Researcher: The site on the cyanobacterial chromophore lyase CpcS/CpeS is mostly strands, with aromatic and aliphatic side chains among polar and charged ones. How does a minibinder cover the greasy groups while accommodating their polar neighbours?

The target sequence: MQNVNFFKKQGGRWFSQRTTHYLKTGGSKAGKSDLEITYFDENDDTVVRLCGEAHWPAADAVGGLRIVQKSTIIGGKTRNQSTLLVAIATDDKSGKLLSQPEGQPISQLSQYRFENDVLTITTDANGLRAEERWWFITDKLRMRTHVLSDKEGQTMASFCSEIRLGDVSA

The starting binder: MDFEDFDEEDFDFTEEQREYLRFFRKYQKKLQDFFLATGGNVDLLILFITLVMKLYVKALKSS

Here is the predicted structure of the unmutated complex.
Amino acid sequence: MQNVNFFKKQGGRWFSQRTTHYLKTGGSKAGKSDLEITYFDENDDTVVRLCGEAHWPAADAVGGLRIVQKSTIIGGKTRNQSTLLVAIATDDKSGKLLSQPEGQPISQLSQYRFENDVLTITTDANGLRAEERWWFITDKLRMRTHVLSDKEGQTMASFCSEIRLGDVSA
Amino acid sequence: MDFEDFDEEDFDFTEEQREYLRFFRKYQKKLQDFFLATGGNVDLLILFITLVMKLYVKALKSS
């Protein structure tokens, strides 16, 4: 119930402001992007299809998100990077998250956990760990963190502040 | 390091939105310093960011 509402609230158009910190070298970067997020409920053909491709029961699906990052490249061309995410519950607070970049097979299977109004997404592969946290300050202001770690410790951290520009509603 | 060159002029922000953008940029150094000072404690960082941003949002709506 809370999981469905949390994923649904991600829908809309967002302006994202990110700072990235490279913890081993001390370097940092700042960036901005335009995000368009479309929510799909658990019965949507898009969600059902991805569950089938991953050999996972569609009955466990919570919903999906298509996240399109838009940027303008030097030379005036627009570049869209699109990823489909589908959440599959394993209990009332946690589950699996399937990730499929546009035009590619499913690239990643992550774990998610929803506690204290914060979504935590973890991916472990080849001794590397990625952790994301997503939460809302208001319905129009969300925050995200990304932390990457290797066996020796944290290597990168980024912090996002994202402001709702409008809705991409169904 | 360098900021990515992504011009805010491409968006028609409201004044409230511009205030959020300025506030986050003003506090980003403090967020980095806090994260490093706690040994990379993400739970404490979330509490800190949430408190600061909620207080800021409250201040904007009280004016």
């Amino acid at each position: 119930m809370q999981n469905v509402n949390f994923f649904k609230k991600q829908g809309g158009r967002w302006f994202s402001q990110r700072t990235t910190h490279y913890l081993k070298t001390g370097g940092s970067k700042a960036g901005k992007s335009d995000l368009e997020i479309t929510y799909f409920d658990e019965n949507d053909d898009t969600v059902v299809r991805l569950c089938g491709e991953a050999h996972w029961p569609a009955a466990d699906a919570v919903g999906g998100l298509r996240i399109v990052q838009k940027s303008t490249i030097i030379g005036g061309k627009t570049r869209n990077q699109s990823t489909l995410l589908v959440a599959i519950a394993t209990d009332d607070k946690s589950g699996k998250l399937l990730s499929q970049p546009e035009g590619q097979p499913i690239s990643q299977l992550s774990q998610y956990r929803f506690e204290n109004d914060v979504l935590t997404i973890t991916t472990d592969a080849n001794g590397l760990r990625a952790e994301e946290r997503w939460w809302f300050i208001t319905d129009k202001l969300r925050m995200r963190t990304h932390v990457l770690s290797d066996k020796e410790g944290q290597t990168m951290a980024s912090f996002c502040s994202e402001i709702r520009l409008g809705d991409v509603s169904a | 390091m360098d900021f990515e060159d992504f011009d805010e002029e491409d968006f028609d922000f409201t004044e409230e939105q511009r205030e959020y953008l300025r506030f986050f940029r003003k506090y980003q150094k403090k967020l980095q310093d806090f994260f490093l000072a706690t040994g990379g404690n993400v739970d404490l960082l979330i509490l800190f960011i949430t408190l600061v941003m909620k207080l800021y949002v409250k201040a904007l709506k009280s004016s």

Modeller: It starts with an N-terminal loop and two helices lying against those strands. All structures and binding effects here come from prediction rather than measurement. Each design is compared with the parent, the best binder so far.

Researcher: What happens with leucine in place of the binder's Phe11 and alanine in place of Leu31?

Modeller: Predicted binding is about the same, so the parent stays. In the loop, Phe11 touches target Phe15, Asp34 and Leu165, while leucine keeps only Phe15. On helix 1, alanine loses contact with target Phe159. Both losses appear tolerable.

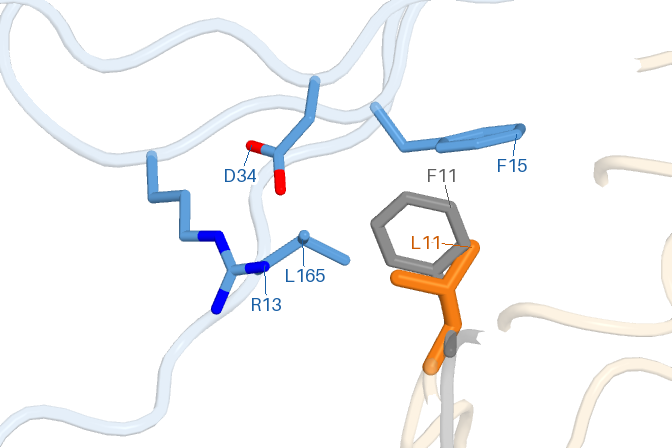
Leucine (orange) in place of Phe11 (gray), with target Phe15, Asp34 and Leu165 (blue). Each close-up shows one of several predicted models, with close polar atoms joined by dashes; the discussion ignores those that don't recur across predictions.

Researcher: And serine in place of Asp43, on helix 2?

Modeller: That is predicted to impair binding. Aspartate forms a salt bridge with target Arg133, which the short, neutral serine hardly reaches. Losing the charge pair is the likely cost.

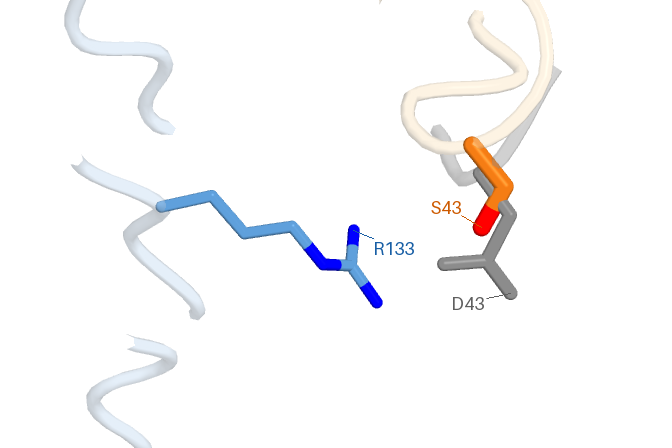
Serine in place of Asp43, with target Arg133.

Researcher: Arginine in place of Phe35, with tryptophan in place of Ile46?

Modeller: The pair is predicted to impair binding severely. In the parent, Phe35 covers target Ala157 and Phe159, and Ile46 lies against target Val118, Arg133 and Trp135. The new design cannot be placed reliably. Either added charge or added bulk could disrupt that packing.

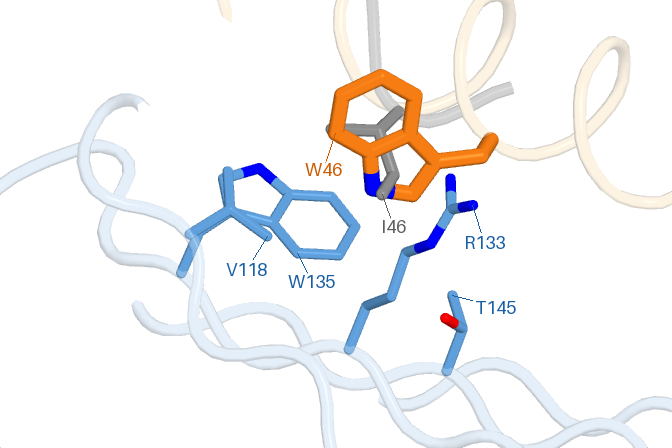
Tryptophan in place of Ile46, with target Val118, Arg133 and Trp135.

Researcher: Asparagine in place of Gln32, on helix 1?

Modeller: This edit is predicted to impair binding. Glutamine rests against target His21 and hydrogen-bonds to it. An amide held one carbon shorter may suit that ring poorly, though the new pose is too uncertain to tell.

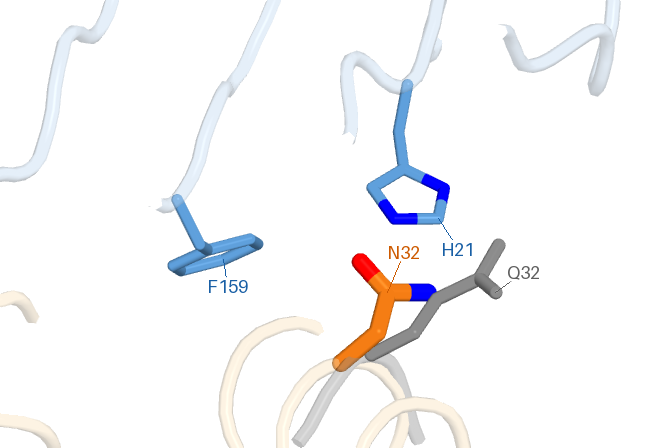
Asparagine in place of Gln32, with target His21 and Phe159.

Researcher: What about valine in place of Phe11 and methionine in place of Tyr20?

Modeller: Together they are predicted to impair binding. Valine retains only target Leu165. Methionine, on helix 1, keeps tyrosine's contact with target Ile163 and adds Leu141. Two aromatic rings go at once, so neither loss can be blamed alone.

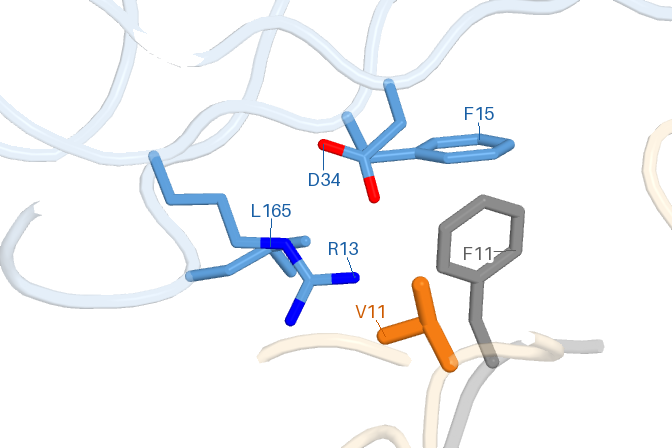
Valine in place of Phe11, with target Phe15, Asp34 and Leu165.

Researcher: Tryptophan in place of Glu8, and threonine in place of Phe11?

Modeller: Binding is predicted to hold about level, and the parent is kept. Position 8 trades a salt bridge with target Lys32 for packing against that lysine and target Phe15, while threonine makes no lasting contact. The new ring may compensate for the one removed.

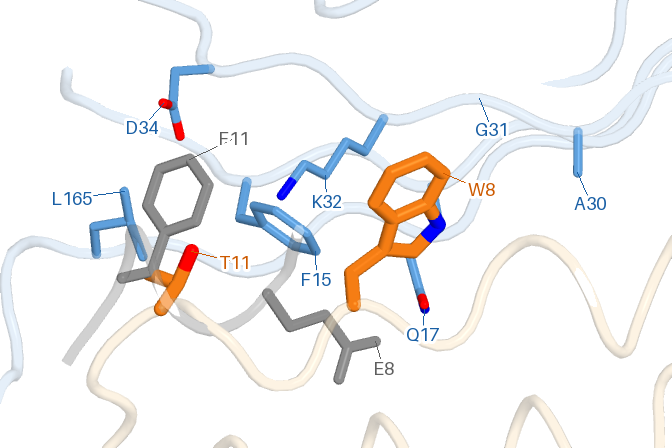
Tryptophan in place of Glu8 and threonine in place of Phe11, with target Phe15, Lys32 and Leu165.

Researcher: Valine in place of Lys54, on helix 2?

Modeller: It is predicted to impair binding greatly. Lysine only grazes target Ile137, yet the valine design has no dependable pose. The contacts do not explain this.

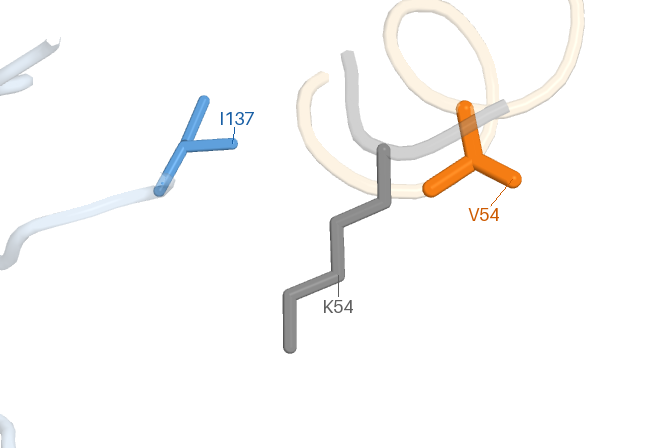
Valine in place of Lys54, with target Ile137.

Researcher: And valine in place of Ile49, with tryptophan in place of Lys54?

Modeller: These edits are predicted to impair binding. Valine preserves isoleucine's contacts with target Trp135 and Met143, and tryptophan finds no steady partner. Binder Glu16 gains a salt bridge to target Lys140 while some loop contacts go, leaving the cause unclear.

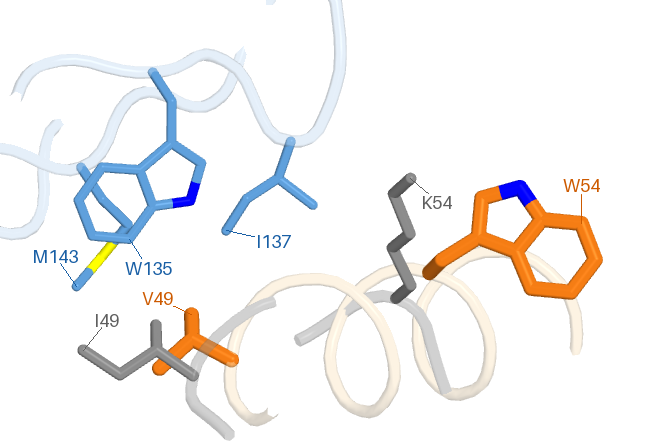
Valine in place of Ile49 and tryptophan in place of Lys54, with target Trp135, Ile137 and Met143.

Researcher: What does glutamine in place of Phe24 do?

Modeller: It is predicted to impair binding. From helix 1, the ring lies against target Gln17, Met143 and Ser161. Glutamine hydrogen-bonds to the two polar residues but loses Met143, and binder Glu8 and Arg25 lose polar links too. The new bonds apparently cannot replace aromatic packing.

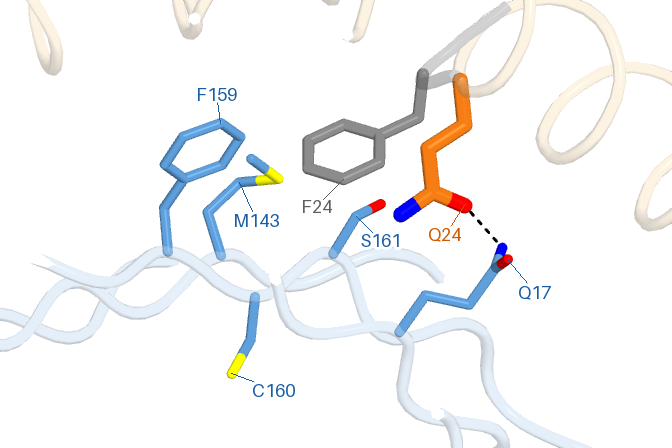
Glutamine in place of Phe24, with target Gln17, Met143 and Ser161.

Researcher: Tyrosine in place of Glu4, plus glutamate in place of Phe11?

Modeller: The combination is predicted to impair binding. Position 4 loses its backbone hydrogen bond to target Ala30 and now just brushes it. Glu11 brings a negative charge near target Asp34 where a ring was packed. Repulsion, a loosened loop or both may be responsible.

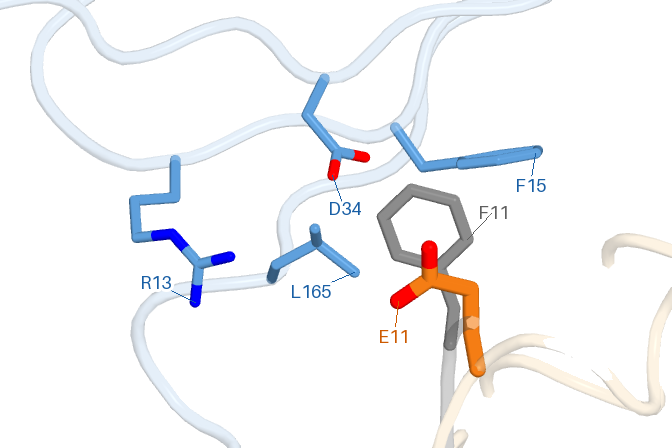
Glutamate in place of Phe11, with target Phe15, Asp34 and Leu165.

Researcher: Valine in place of Ile46?

Modeller: This is predicted to improve binding, and the design becomes the parent. Valine, one carbon smaller, still meets target Val118, Arg133 and Trp135, and binder Met53 gains contact with target Met143. Perhaps the smaller side chain lets helix 2 settle more comfortably.

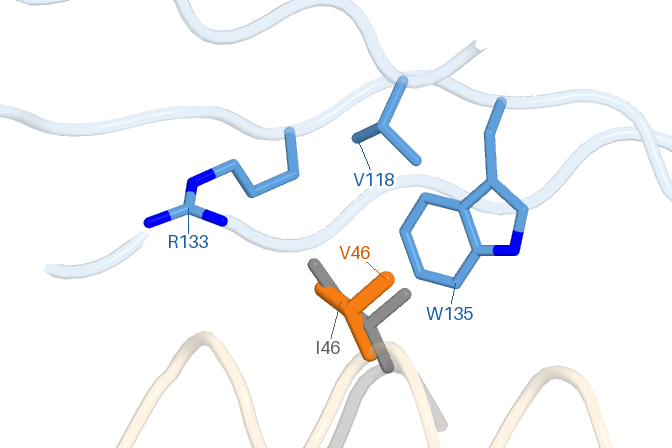
Valine in place of Ile46, with target Val118, Arg133 and Trp135.

Researcher: Glutamine in place of Leu21, and asparagine in place of Phe35?

Modeller: They are predicted to impair binding sharply. Leu21 sits against target Phe15, Gln17 and Ile163, and Phe35 against target Gln154, Ala157 and Phe159. With both made polar, no reliable pose emerges, plausibly because helix 1 loses hydrophobic anchoring.

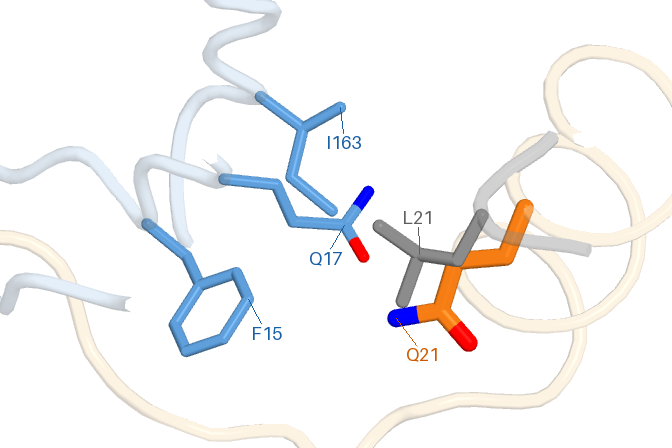
Glutamine in place of Leu21, overlaid on the parent's pose, with target Phe15, Gln17 and Ile163.

Researcher: Tyrosine in place of Phe24, and leucine in place of Gln32?

Modeller: The two are predicted to improve binding, and both join Val46 in the parent. Tyrosine keeps a ring against target Gln17 and Ser161, though contacts with Met143, Phe159 and Cys160 drop away. Leucine meets target His21 as glutamine does, and binder Phe35 gains target Val147. A nonpolar partner may suit the histidine ring, but neither edit can take the credit alone.

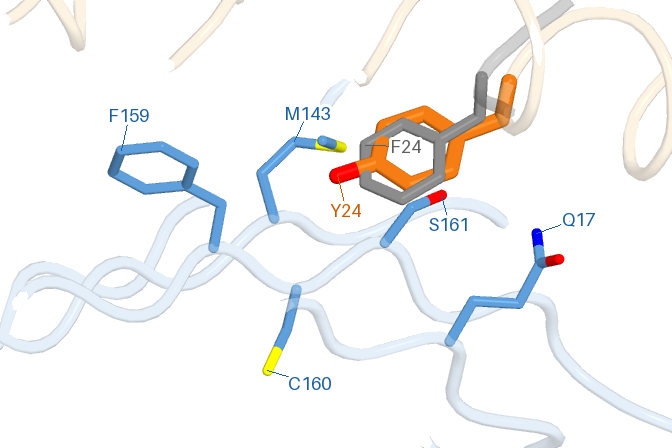
Tyrosine in place of Phe24, with target Gln17, Met143 and Ser161.

Researcher: Aspartate in place of Glu4, with proline in place of Phe35?

Modeller: That pairing is predicted to impair binding heavily. Glu4 scarcely touches target Lys32, whereas Phe35 covers target Val147, Gln154, Ala157 and Phe159. The new pose is uncertain. Proline removes the ring and can distort a helix, making it the likelier cause, although it is not isolated.

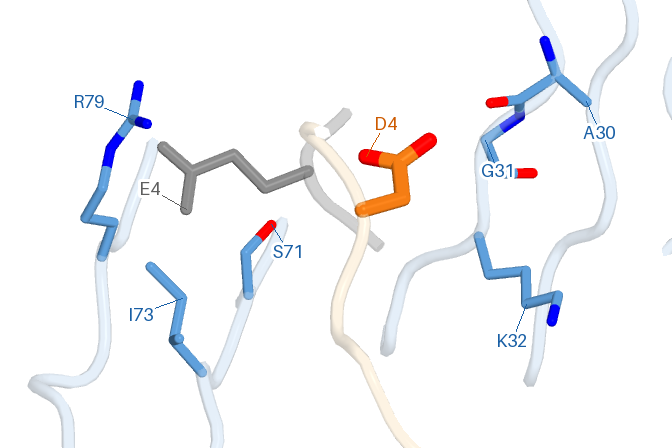
Aspartate in place of Glu4, overlaid on the parent's pose, with target Ala30, Gly31 and Lys32.

Researcher: And aspartate in place of Glu4, with glycine in place of Tyr20?

Modeller: These are predicted to impair binding. Position 4 stays marginal, now grazing target Ile74. Glycine gives up tyrosine's packing against target Leu141, Ser161 and Ile163 and its hydrogen bond to Ser161. That loss, or a more flexible helix, may outweigh the new hydrogen bonds from binder Tyr24 to the target backbone.

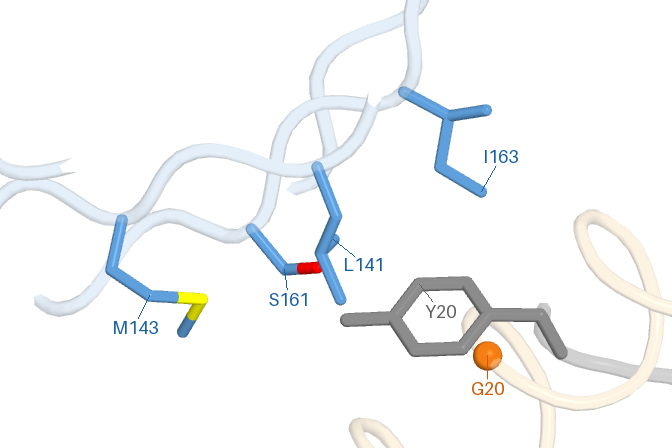
Glycine in place of Tyr20, with target Leu141, Ser161 and Ile163.

Researcher: Asparagine in place of Leu32?

Modeller: The edit is predicted to impair binding greatly. Leucine lies against target His21, while the asparagine design cannot be positioned with confidence. The two are similar in size, so asparagine may lack both leucine's nonpolar surface and glutamine's reach.

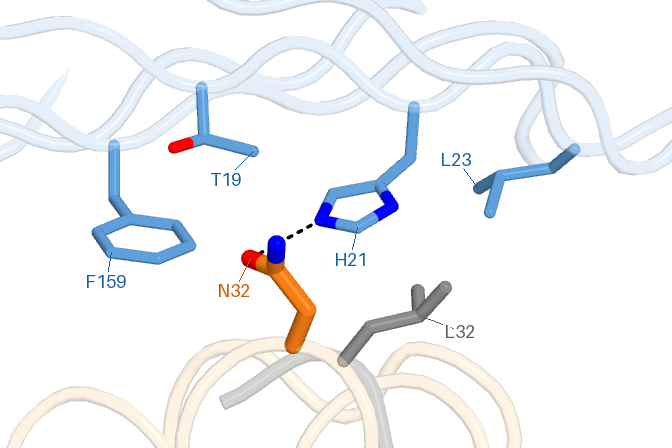
Asparagine in place of Leu32, with target Thr19, His21, Leu23 and Phe159.

Researcher: Aspartate in place of both Glu8 and Asn41?

Modeller: Little change in binding is predicted, so neither is kept. The shorter Asp8 loses the salt bridge to target Lys32, which thus seems dispensable. Position 41, between the helices, has no steady target contact either way.

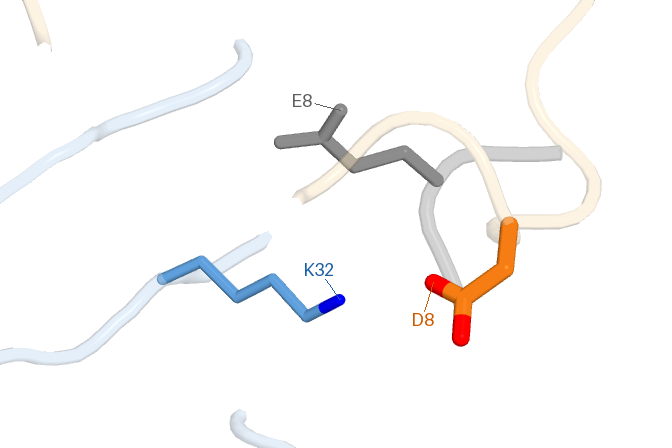
Aspartate in place of Glu8, with the parent overlaid on the new pose beside target Lys32.

Researcher: Aspartate in place of Glu8, with methionine in place of Leu31?

Modeller: Predicted binding stays much the same, and the parent stands. The salt bridge to target Lys32 goes again. Methionine takes over leucine's contact with target Phe159, as a similarly hydrophobic side chain might, though binder Phe35 loses touch with that ring.

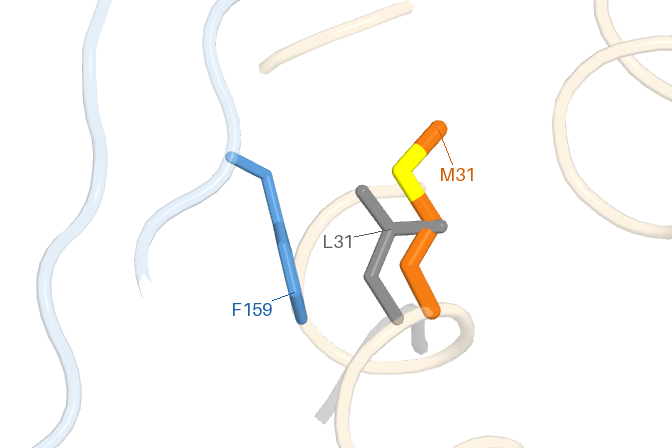
Methionine in place of Leu31, with target Phe159.

Researcher: Which design is best overall?

Modeller: The one with tyrosine in place of Phe24, leucine in place of Gln32 and valine in place of Ile46. Together these are predicted to improve binding greatly over the start, with a confidently modelled interface.

Its sequence: MDFEDFDEEDFDFTEEQREYLRFYRKYQKKLLDFFLATGGNVDLLVLFITLVMKLYVKALKSS

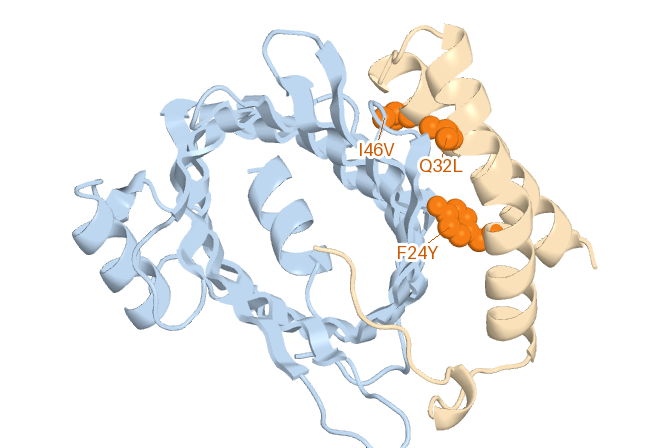
The final complex, with the target pale blue, the binder pale orange and binder Tyr24, Leu32 and Val46 as orange spheres.

Researcher: What does this target want from a binder?

Modeller: The predictions favor a largely hydrophobic face on helix 1. That means aromatic rings at binder position 20, by target Ile163, at 24, by target Gln17 and Ser161, and at 35, by target Ala157 and Phe159. Leucines at 21 and 32 meet target Phe15 and His21, respectively. The evidence for 20, 21 and 35 comes only from paired edits.

On helix 2, they favor a compact valine at 46 against target Trp135, an aspartate at 43 paired with target Arg133, and keeping Lys54, for unclear reasons. Binder positions 8, 31 and 41 appear more forgiving, as does 11 in some combinations.

They argue against asparagine at 32 and against trading the ring at 24 for an amide, even one that adds hydrogen bonds. Less directly, they disfavor polar residues or proline at 35, bulk at 46, and an acid at 11 beside target Asp34.